# A nanobody against an Actinomycetes epoxide hydrolase domain protein

## The starting interface

The target was a limonene-1,2-epoxide hydrolase domain-containing protein from an Actinomycetes bacterium. All structures and binding outcomes here were computed, with no experimental affinity data behind them.

Target sequence: MTTIMTPGQLVSDFISAFNNRDLDAALAMVDDECEYDNVPMGKVVGPEGMRASLAPFIGGCDQVEWLVSHQVESGSMHAGVVMNERVDRFHLGDHWLEIAVAGLFVIRNGRIVLWRDYFDKQTFLDQMSA

Starting nanobody, numbered sequentially along the chain: QVKLEESGGGLVQAGRSLRLSCAASEHIDSFYMMGWFRQAPGKERESVAVILVGRGATSYADSVKGRFTISRDNAKKTLYLQMNSLKPEDTAVYYCAAYSYPDPLPPSWGQGTQVTVSS

Predicted structure:
Amino acid sequence: MTTIMTPGQLVSDFISAFNNRDLDAALAMVDDECEYDNVPMGKVVGPEGMRASLAPFIGGCDQVEWLVSHQVESGSMHAGVVMNERVDRFHLGDHWLEIAVAGLFVIRNGRIVLWRDYFDKQTFLDQMSA
Amino acid sequence: QVKLEESGGGLVQAGRSLRLSCAASEHIDSFYMMGWFRQAPGKERESVAVILVGRGATSYADSVKGRFTISRDNAKKTLYLQMNSLKPEDTAVYYCAAYSYPDPLPPSWGQGTQVTVSS
Repeated sequence: MTTIMTPGQLVSDFISAFNNRDLDAALAMVDDECEYDNVPMGKVVGPEGMRASLAPFIGGCDQVEWLVSHQVESGSMHAGVVMNERVDRFHLGDHWLEIAVAGLFVIRNGRIVLWRDYFDKQTFLDQMSA
Repeated sequence: QVKLEESGGGLVQAGRSLRLSCAASEHIDSFYMMGWFRQAPGKERESVAVILVGRGATSYADSVKGRFTISRDNAKKTLYLQMNSLKPEDTAVYYCAAYSYPDPLPPSWGQGTQVTVSS
């Protein structure tokens, strides 16, 4: 007997898929018109656009550790909203990249239709340069 | 718009070598990360090798470590992938991708070059 999925549980599974570097599993949870809005960096729509954007970066990492510290949810799988506070860590080459993120997720009819991440652009860019 | 063009693919016998080139329309320092990716028929595109441009750090898929080397020539605006000891499972379309300053999403992708490794 499976437990009824909640918006918060869906988002937790979504984050877990990235921690396993399983982009197929993650993208199976998003709507065909899902907006991926990386606020300081740009926006794409749909699972193919998301794959083209995420796959090179995630695939270049040998470890991904997205660590949720707080999460709140409202609504249902039909119409829900989730917000979390997390630290996204990426191991690439011989060092860790680390960025604090606040995420907003909108769920409609069992699928994520919006994934919007807020973070400090300069903090990210500083870690990419020598 | 950044343009990336891959070249150097072809049909090659297992155990042999091939070098792929990715010519960029912009100076390599315009990117913070570049890499090579591949897609076999019926499979998802996967990472092969990446480089953090500023730091020079590289990362390789386990399946190609010790056989493939990513490198660049800034004067020629070109990223390379040296592929040694090729195996049939390396058969794929190989793509170059780059994340540009200041708005890296979506990254730029090339159109791909076919590599076919026969036994």

The binder's CDR3 lay along the target's Asn38–Val44 strand region and the helix bearing Ala52, Ser53, Pro56 and Phe57, with framework residues Phe37 and Trp109 also resting on Pro56. CDR2 met the target's Leu92, His95 and C-terminal end. In CDR1, Tyr32 touched the target's Phe124 and Met128, while Met33 touched its Phe57 and Leu92.

Each candidate was made from, and compared with, the best design up to that point, called the baseline.

## CDR2 and the middle of CDR3

With L52D, the binder was predicted to bind far less tightly. Its Leu52 had rested against the target's Leu92 and Met128, whereas the aspartate variant could not be placed reliably. A charge between two nonpolar side chains would probably shed water without compensation.

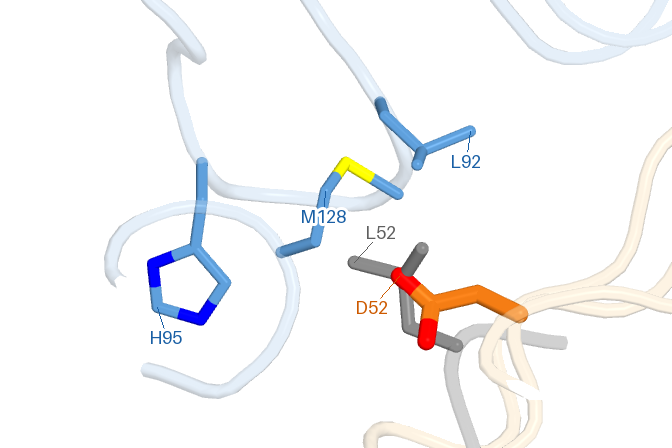
L52D beside target Leu92, His95 and Met128, with the old side chain gray, the new one orange and target residues blue. Each close-up shows one of several predicted models, with close polar atoms joined by dashes; only those that persist from model to model count as bonds in the text.

D103Y was predicted to enhance affinity. The binder's Asp103 had formed a salt bridge with target Lys121; the tyrosine instead reached the target's Leu54, Phe57, Phe90 and Phe124. Burying a ring among these hydrophobic residues plausibly outweighed the lost ion pair, although neighboring contacts also shifted. This candidate became the baseline.

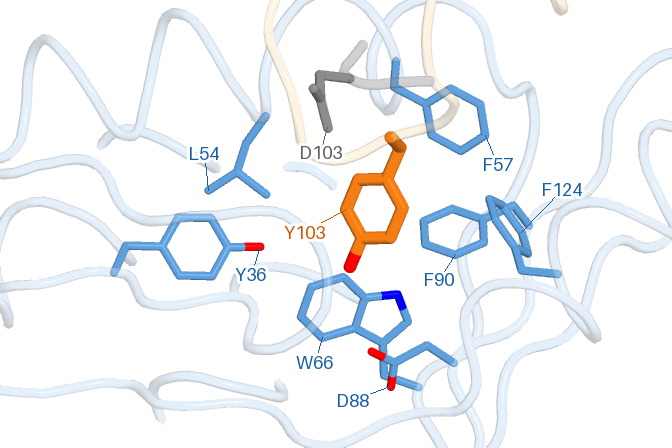
D103Y among target Leu54, Phe57, Phe90 and Phe124, with the old binder laid onto the new pose.

The L52K variant, set against that baseline, was a much weaker binder in the prediction. Leucine's contacts with target Leu92 and Met128 again gave way to an uncertain binding geometry. Since both signs of charge fared badly, the nonpolar surroundings seemed to suit neither.

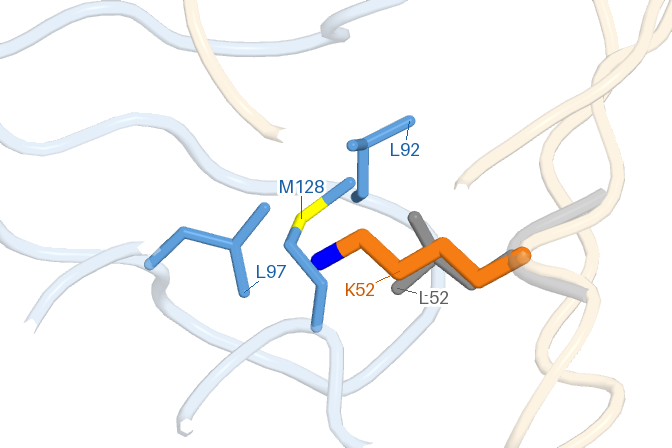
L52K near target Leu92, Leu97 and Met128, with the variant laid onto the earlier design's pose.

For A57I, the predicted call was enhanced binding. The binder's Ala57 had only grazed target His95, and the larger isoleucine settled against it, probably covering more of the ring. Binder Arg55 meanwhile traded its packing on His95 for target Ser129. The mutation joined D103Y in the baseline.

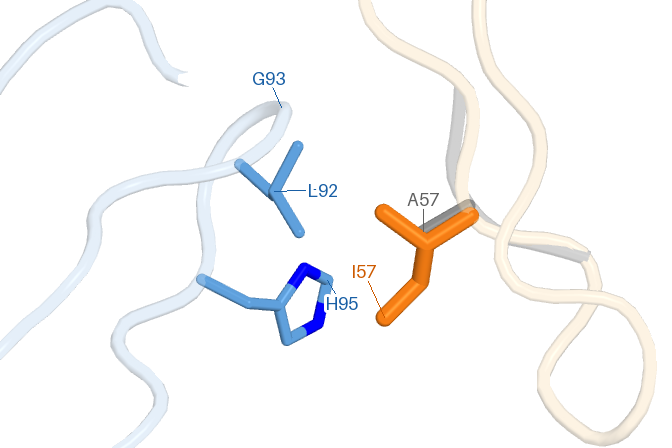
A57I beside target Leu92, Gly93 and His95.

Carrying L52F, the modelled complex appeared far less stable than the baseline. Binder Leu52 now sat against target Leu97 and Met128, and phenylalanine produced no dependable pose. Hydrophobicity alone was therefore insufficient, and the site likely required leucine's size and shape too.

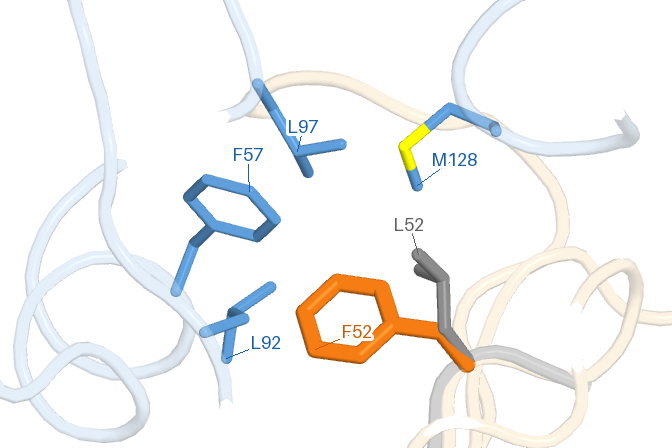
L52F near target Phe57, Leu92, Leu97 and Met128, with the variant laid onto the earlier design's pose.

## CDR3 along the target's strand and helix

The candidate combining P102E and P106I showed much better predicted binding. Binder Pro102 had touched the target's Met41, Phe124, Leu125 and Met128, while glutamate kept no consistent contact. Ile106 retained proline's contacts with target Ala52 and Ser53 and added Val44. Elsewhere, binder Tyr32 exchanged target Leu125 for Phe57 and Phe124, Tyr99 regained a hydrogen bond to the target's Ser53 backbone, and Tyr103 left target Leu54 and Phe57. Removing two prolines may have let the loop reseat, but neither mutation could be credited alone. Both entered the baseline.

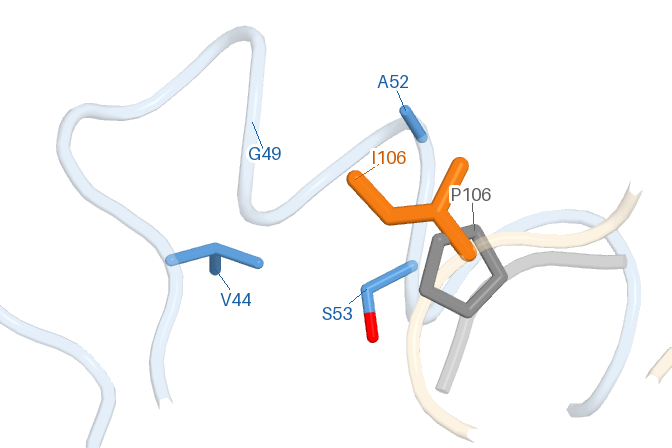
P106I beside target Val44, Gly49, Ala52 and Ser53.

With I57A and L105F together, the binder was expected to bind far less tightly. Alanine gave up most of Ile57's contact with target Leu92 and His95. Binder Leu105 had lain across the target's Asn38, Met41, Gly42, Lys43 and Val44; phenylalanine lost Val44 but added Tyr36 and Ser53. Binder Leu52 and Arg55 also left target Met128. Undoing A57I probably contributed, though the two effects were not separated.

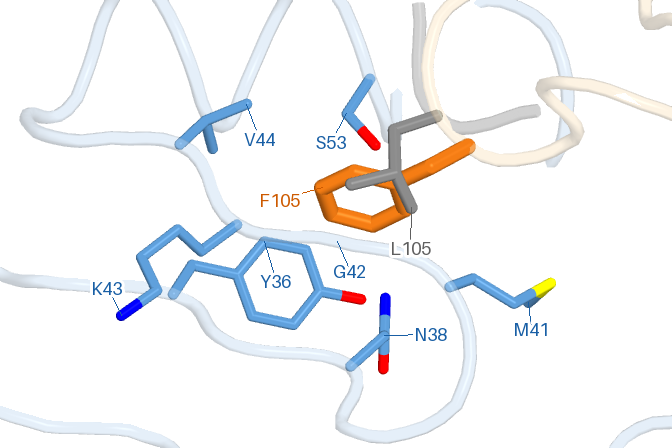
L105F among target Tyr36, Asn38, Met41, Gly42, Lys43, Val44 and Ser53.

L105H was predicted to reduce affinity. Histidine kept most of leucine's contacts, reached target Tyr36 and added hydrogen bonds to the target's Gly42 backbone and Ser53, but lost Val44. The new bonds apparently did not repay the burial of a polar ring in place of leucine.

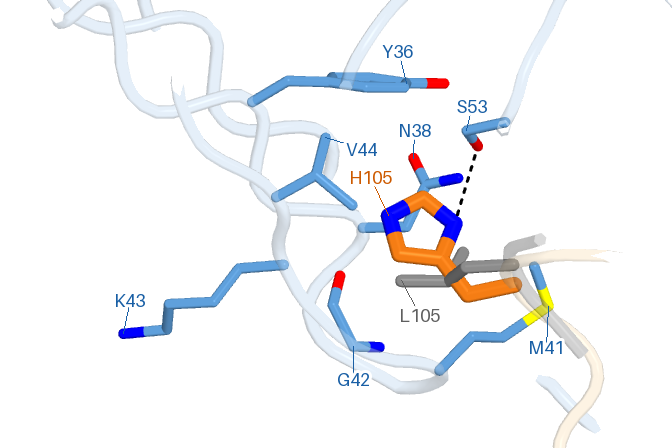
L105H among target Tyr36, Asn38, Met41, Gly42, Lys43, Val44 and Ser53.

Against the baseline, the Y101F variant was computed to be a roughly equivalent binder. Both rings leaned on target Leu125, suggesting that the hydroxyl contributed little. The baseline kept Tyr101.

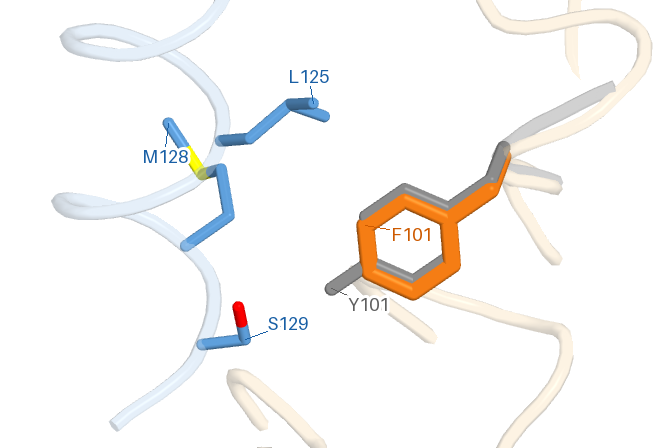
Y101F near target Leu125, Met128 and Ser129.

The prediction for L105S was reduced binding. Serine preserved the binder's backbone hydrogen bond to target Ser53 but lost all of leucine's packing from Asn38 to Val44. Together with the histidine result, this suggested that the site favored a sizeable nonpolar side chain.

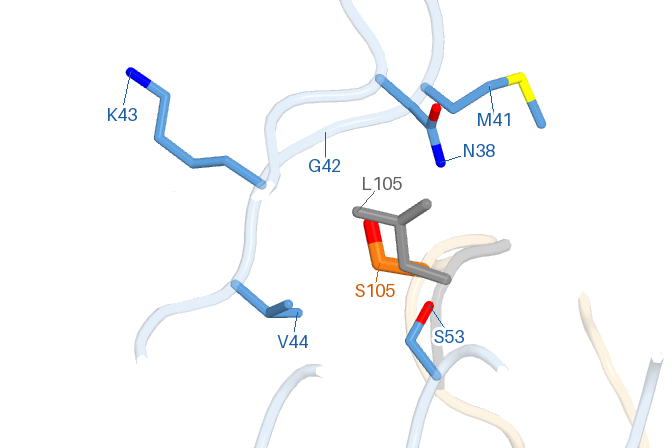
L105S near target Asn38, Met41, Gly42, Lys43, Val44 and Ser53.

Carrying P104R and P107A, the modelled complex appeared much less stable. Arg104 kept proline's contact with target Met41 and added Gly42, while Ala107 still touched target Pro56. Between them, binder Leu105 moved off the target's Gly42 and Lys43 toward Phe119 and Phe124. A change in loop shape was a plausible cause, but it could not be assigned to either mutation.

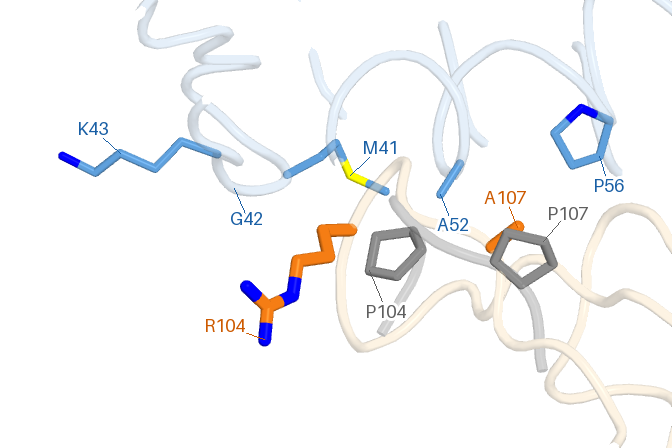
P104R and P107A near target Met41, Gly42, Lys43, Ala52 and Pro56.

## The target's C-terminal end and central helix

The G54S variant showed far poorer predicted binding. Binder Gly54 had only brushed target Met128 and Ser129, whereas serine pressed against Ser129 and hydrogen-bonded to its backbone. These added contacts did not explain the drop. The CDR2 turn may have needed a backbone conformation that glycine adopts more easily.

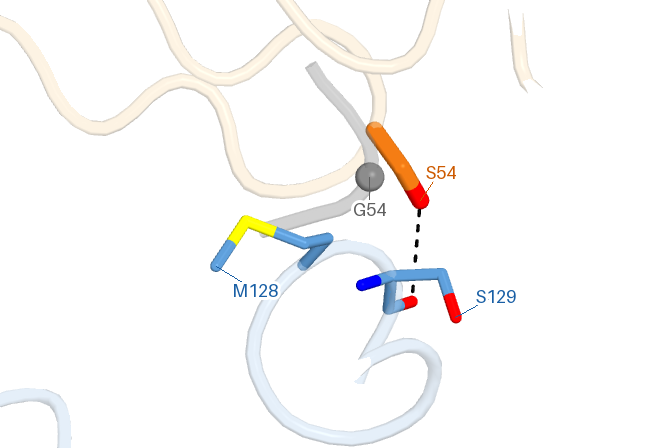
G54S beside target Met128 and Ser129.

With P107V, the binder was predicted to bind about as tightly as before. Valine took over proline's contact with target Pro56, although binder Ile106 slipped off target Val44 and Ser53. Proline itself thus seemed dispensable here, but the baseline retained it.

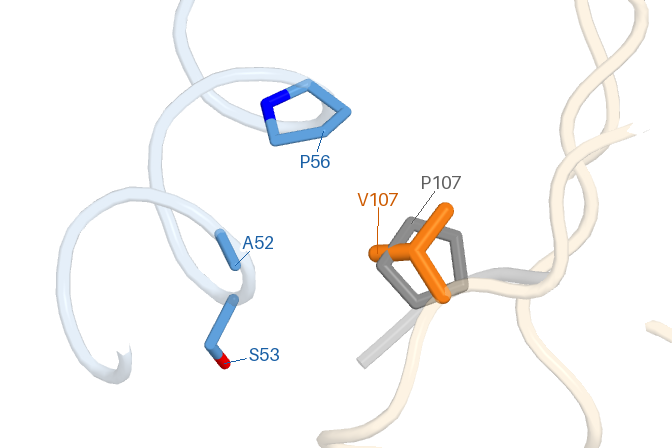
P107V near target Ala52, Ser53 and Pro56.

Y32Q was predicted to reduce affinity sharply. Binder Tyr32 had spanned the target's Phe57, Phe124 and Met128, and glutamine reached only Met128. Binder Tyr99 also lost its hydrogen bonds to the backbone of target Ser53 and Phe57. The ring likely both filled an aromatic patch and helped keep CDR3 seated.

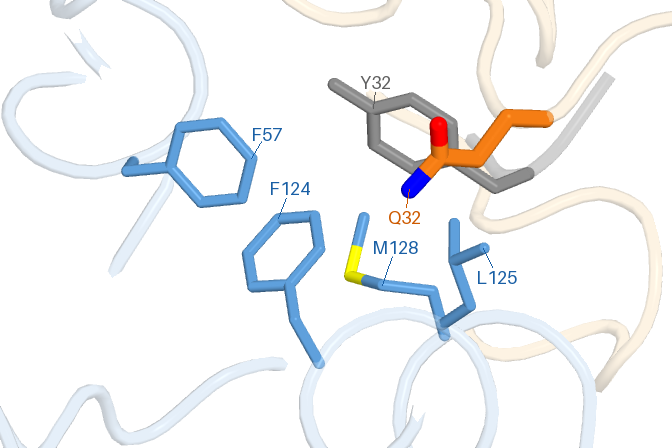
Y32Q near target Phe57, Phe124, Leu125 and Met128.

The Y101V variant was computed to be a weaker binder than the baseline. Valine still touched target Leu125, so the contacts offered no clear explanation. Given that phenylalanine had been tolerated, a broad ring may have covered that residue or supported the loop better.

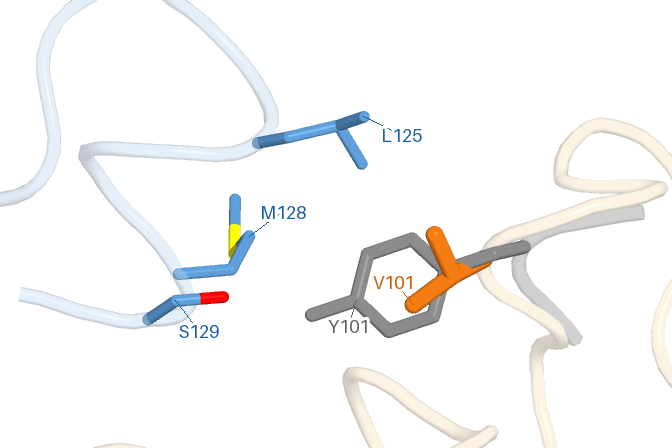
Y101V near target Leu125, Met128 and Ser129.

For M33F, the predicted call was enhanced binding. Phenylalanine met the same target residues as methionine, Phe57 and Leu92, while binder Tyr32 lost its contact with Phe57. With no new partner gained, the benefit may have come from a stiffer, flatter side chain fitting the same patch more closely. The mutation was kept.

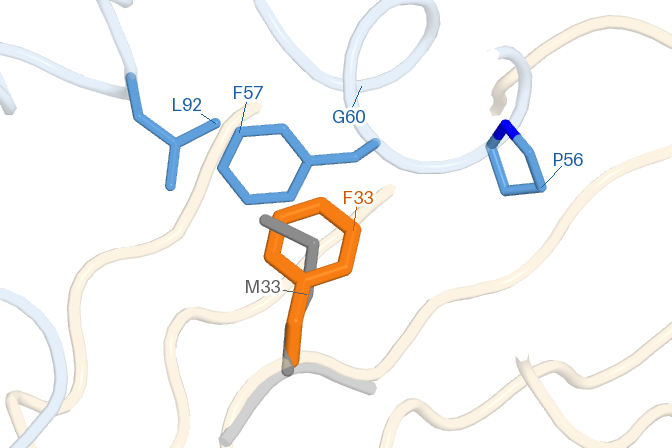
M33F among target Pro56, Phe57, Gly60 and Leu92.

## The final design and the target's preferences

The M33F candidate was the best overall, carrying M33F, A57I, P102E, D103Y and P106I. It had a confidently modelled interface and was predicted to bind far better than the starting design.

Final sequence: QVKLEESGGGLVQAGRSLRLSCAASEHIDSFYFMGWFRQAPGKERESVAVILVGRGITSYADSVKGRFTISRDNAKKTLYLQMNSLKPEDTAVYYCAAYSYEYPLIPSWGQGTQVTVSS

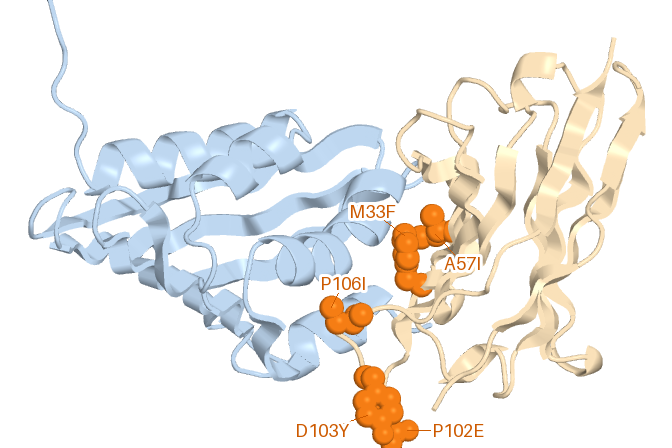
The final complex, with the target pale blue, the binder pale orange and side chains that differ from the start as orange spheres.

The predictions favored well-fitted nonpolar side chains on the target patch formed by Phe57, Leu92, His95, Leu97, Phe124 and Met128. On the binder, that meant aromatic rings at 32 and 33, leucine at 52 and isoleucine at 57, with glycine kept at 54. Either tyrosine or phenylalanine served at 101, against target Leu125.

Along the target's Asn38–Val44 stretch and adjoining helix, they favored binder Leu105, with Ile106 supported only in combination with Glu102. Binder Tyr99 hydrogen-bonded to that helix's backbone but was never varied, and either proline or valine suited 107. Tyrosine was preferred to aspartate at 103 when introduced, though it was no longer among the final interface contacts.

The predictions argued against charge or a phenyl ring at binder position 52, glutamine at 32, serine at 54, valine at 101 and polar residues at 105, as well as the pairs I57A with L105F and P104R with P107A. Added hydrogen bonds at 54 and 105 came with weaker predicted binding, so nonpolar fit was the better guide on this surface.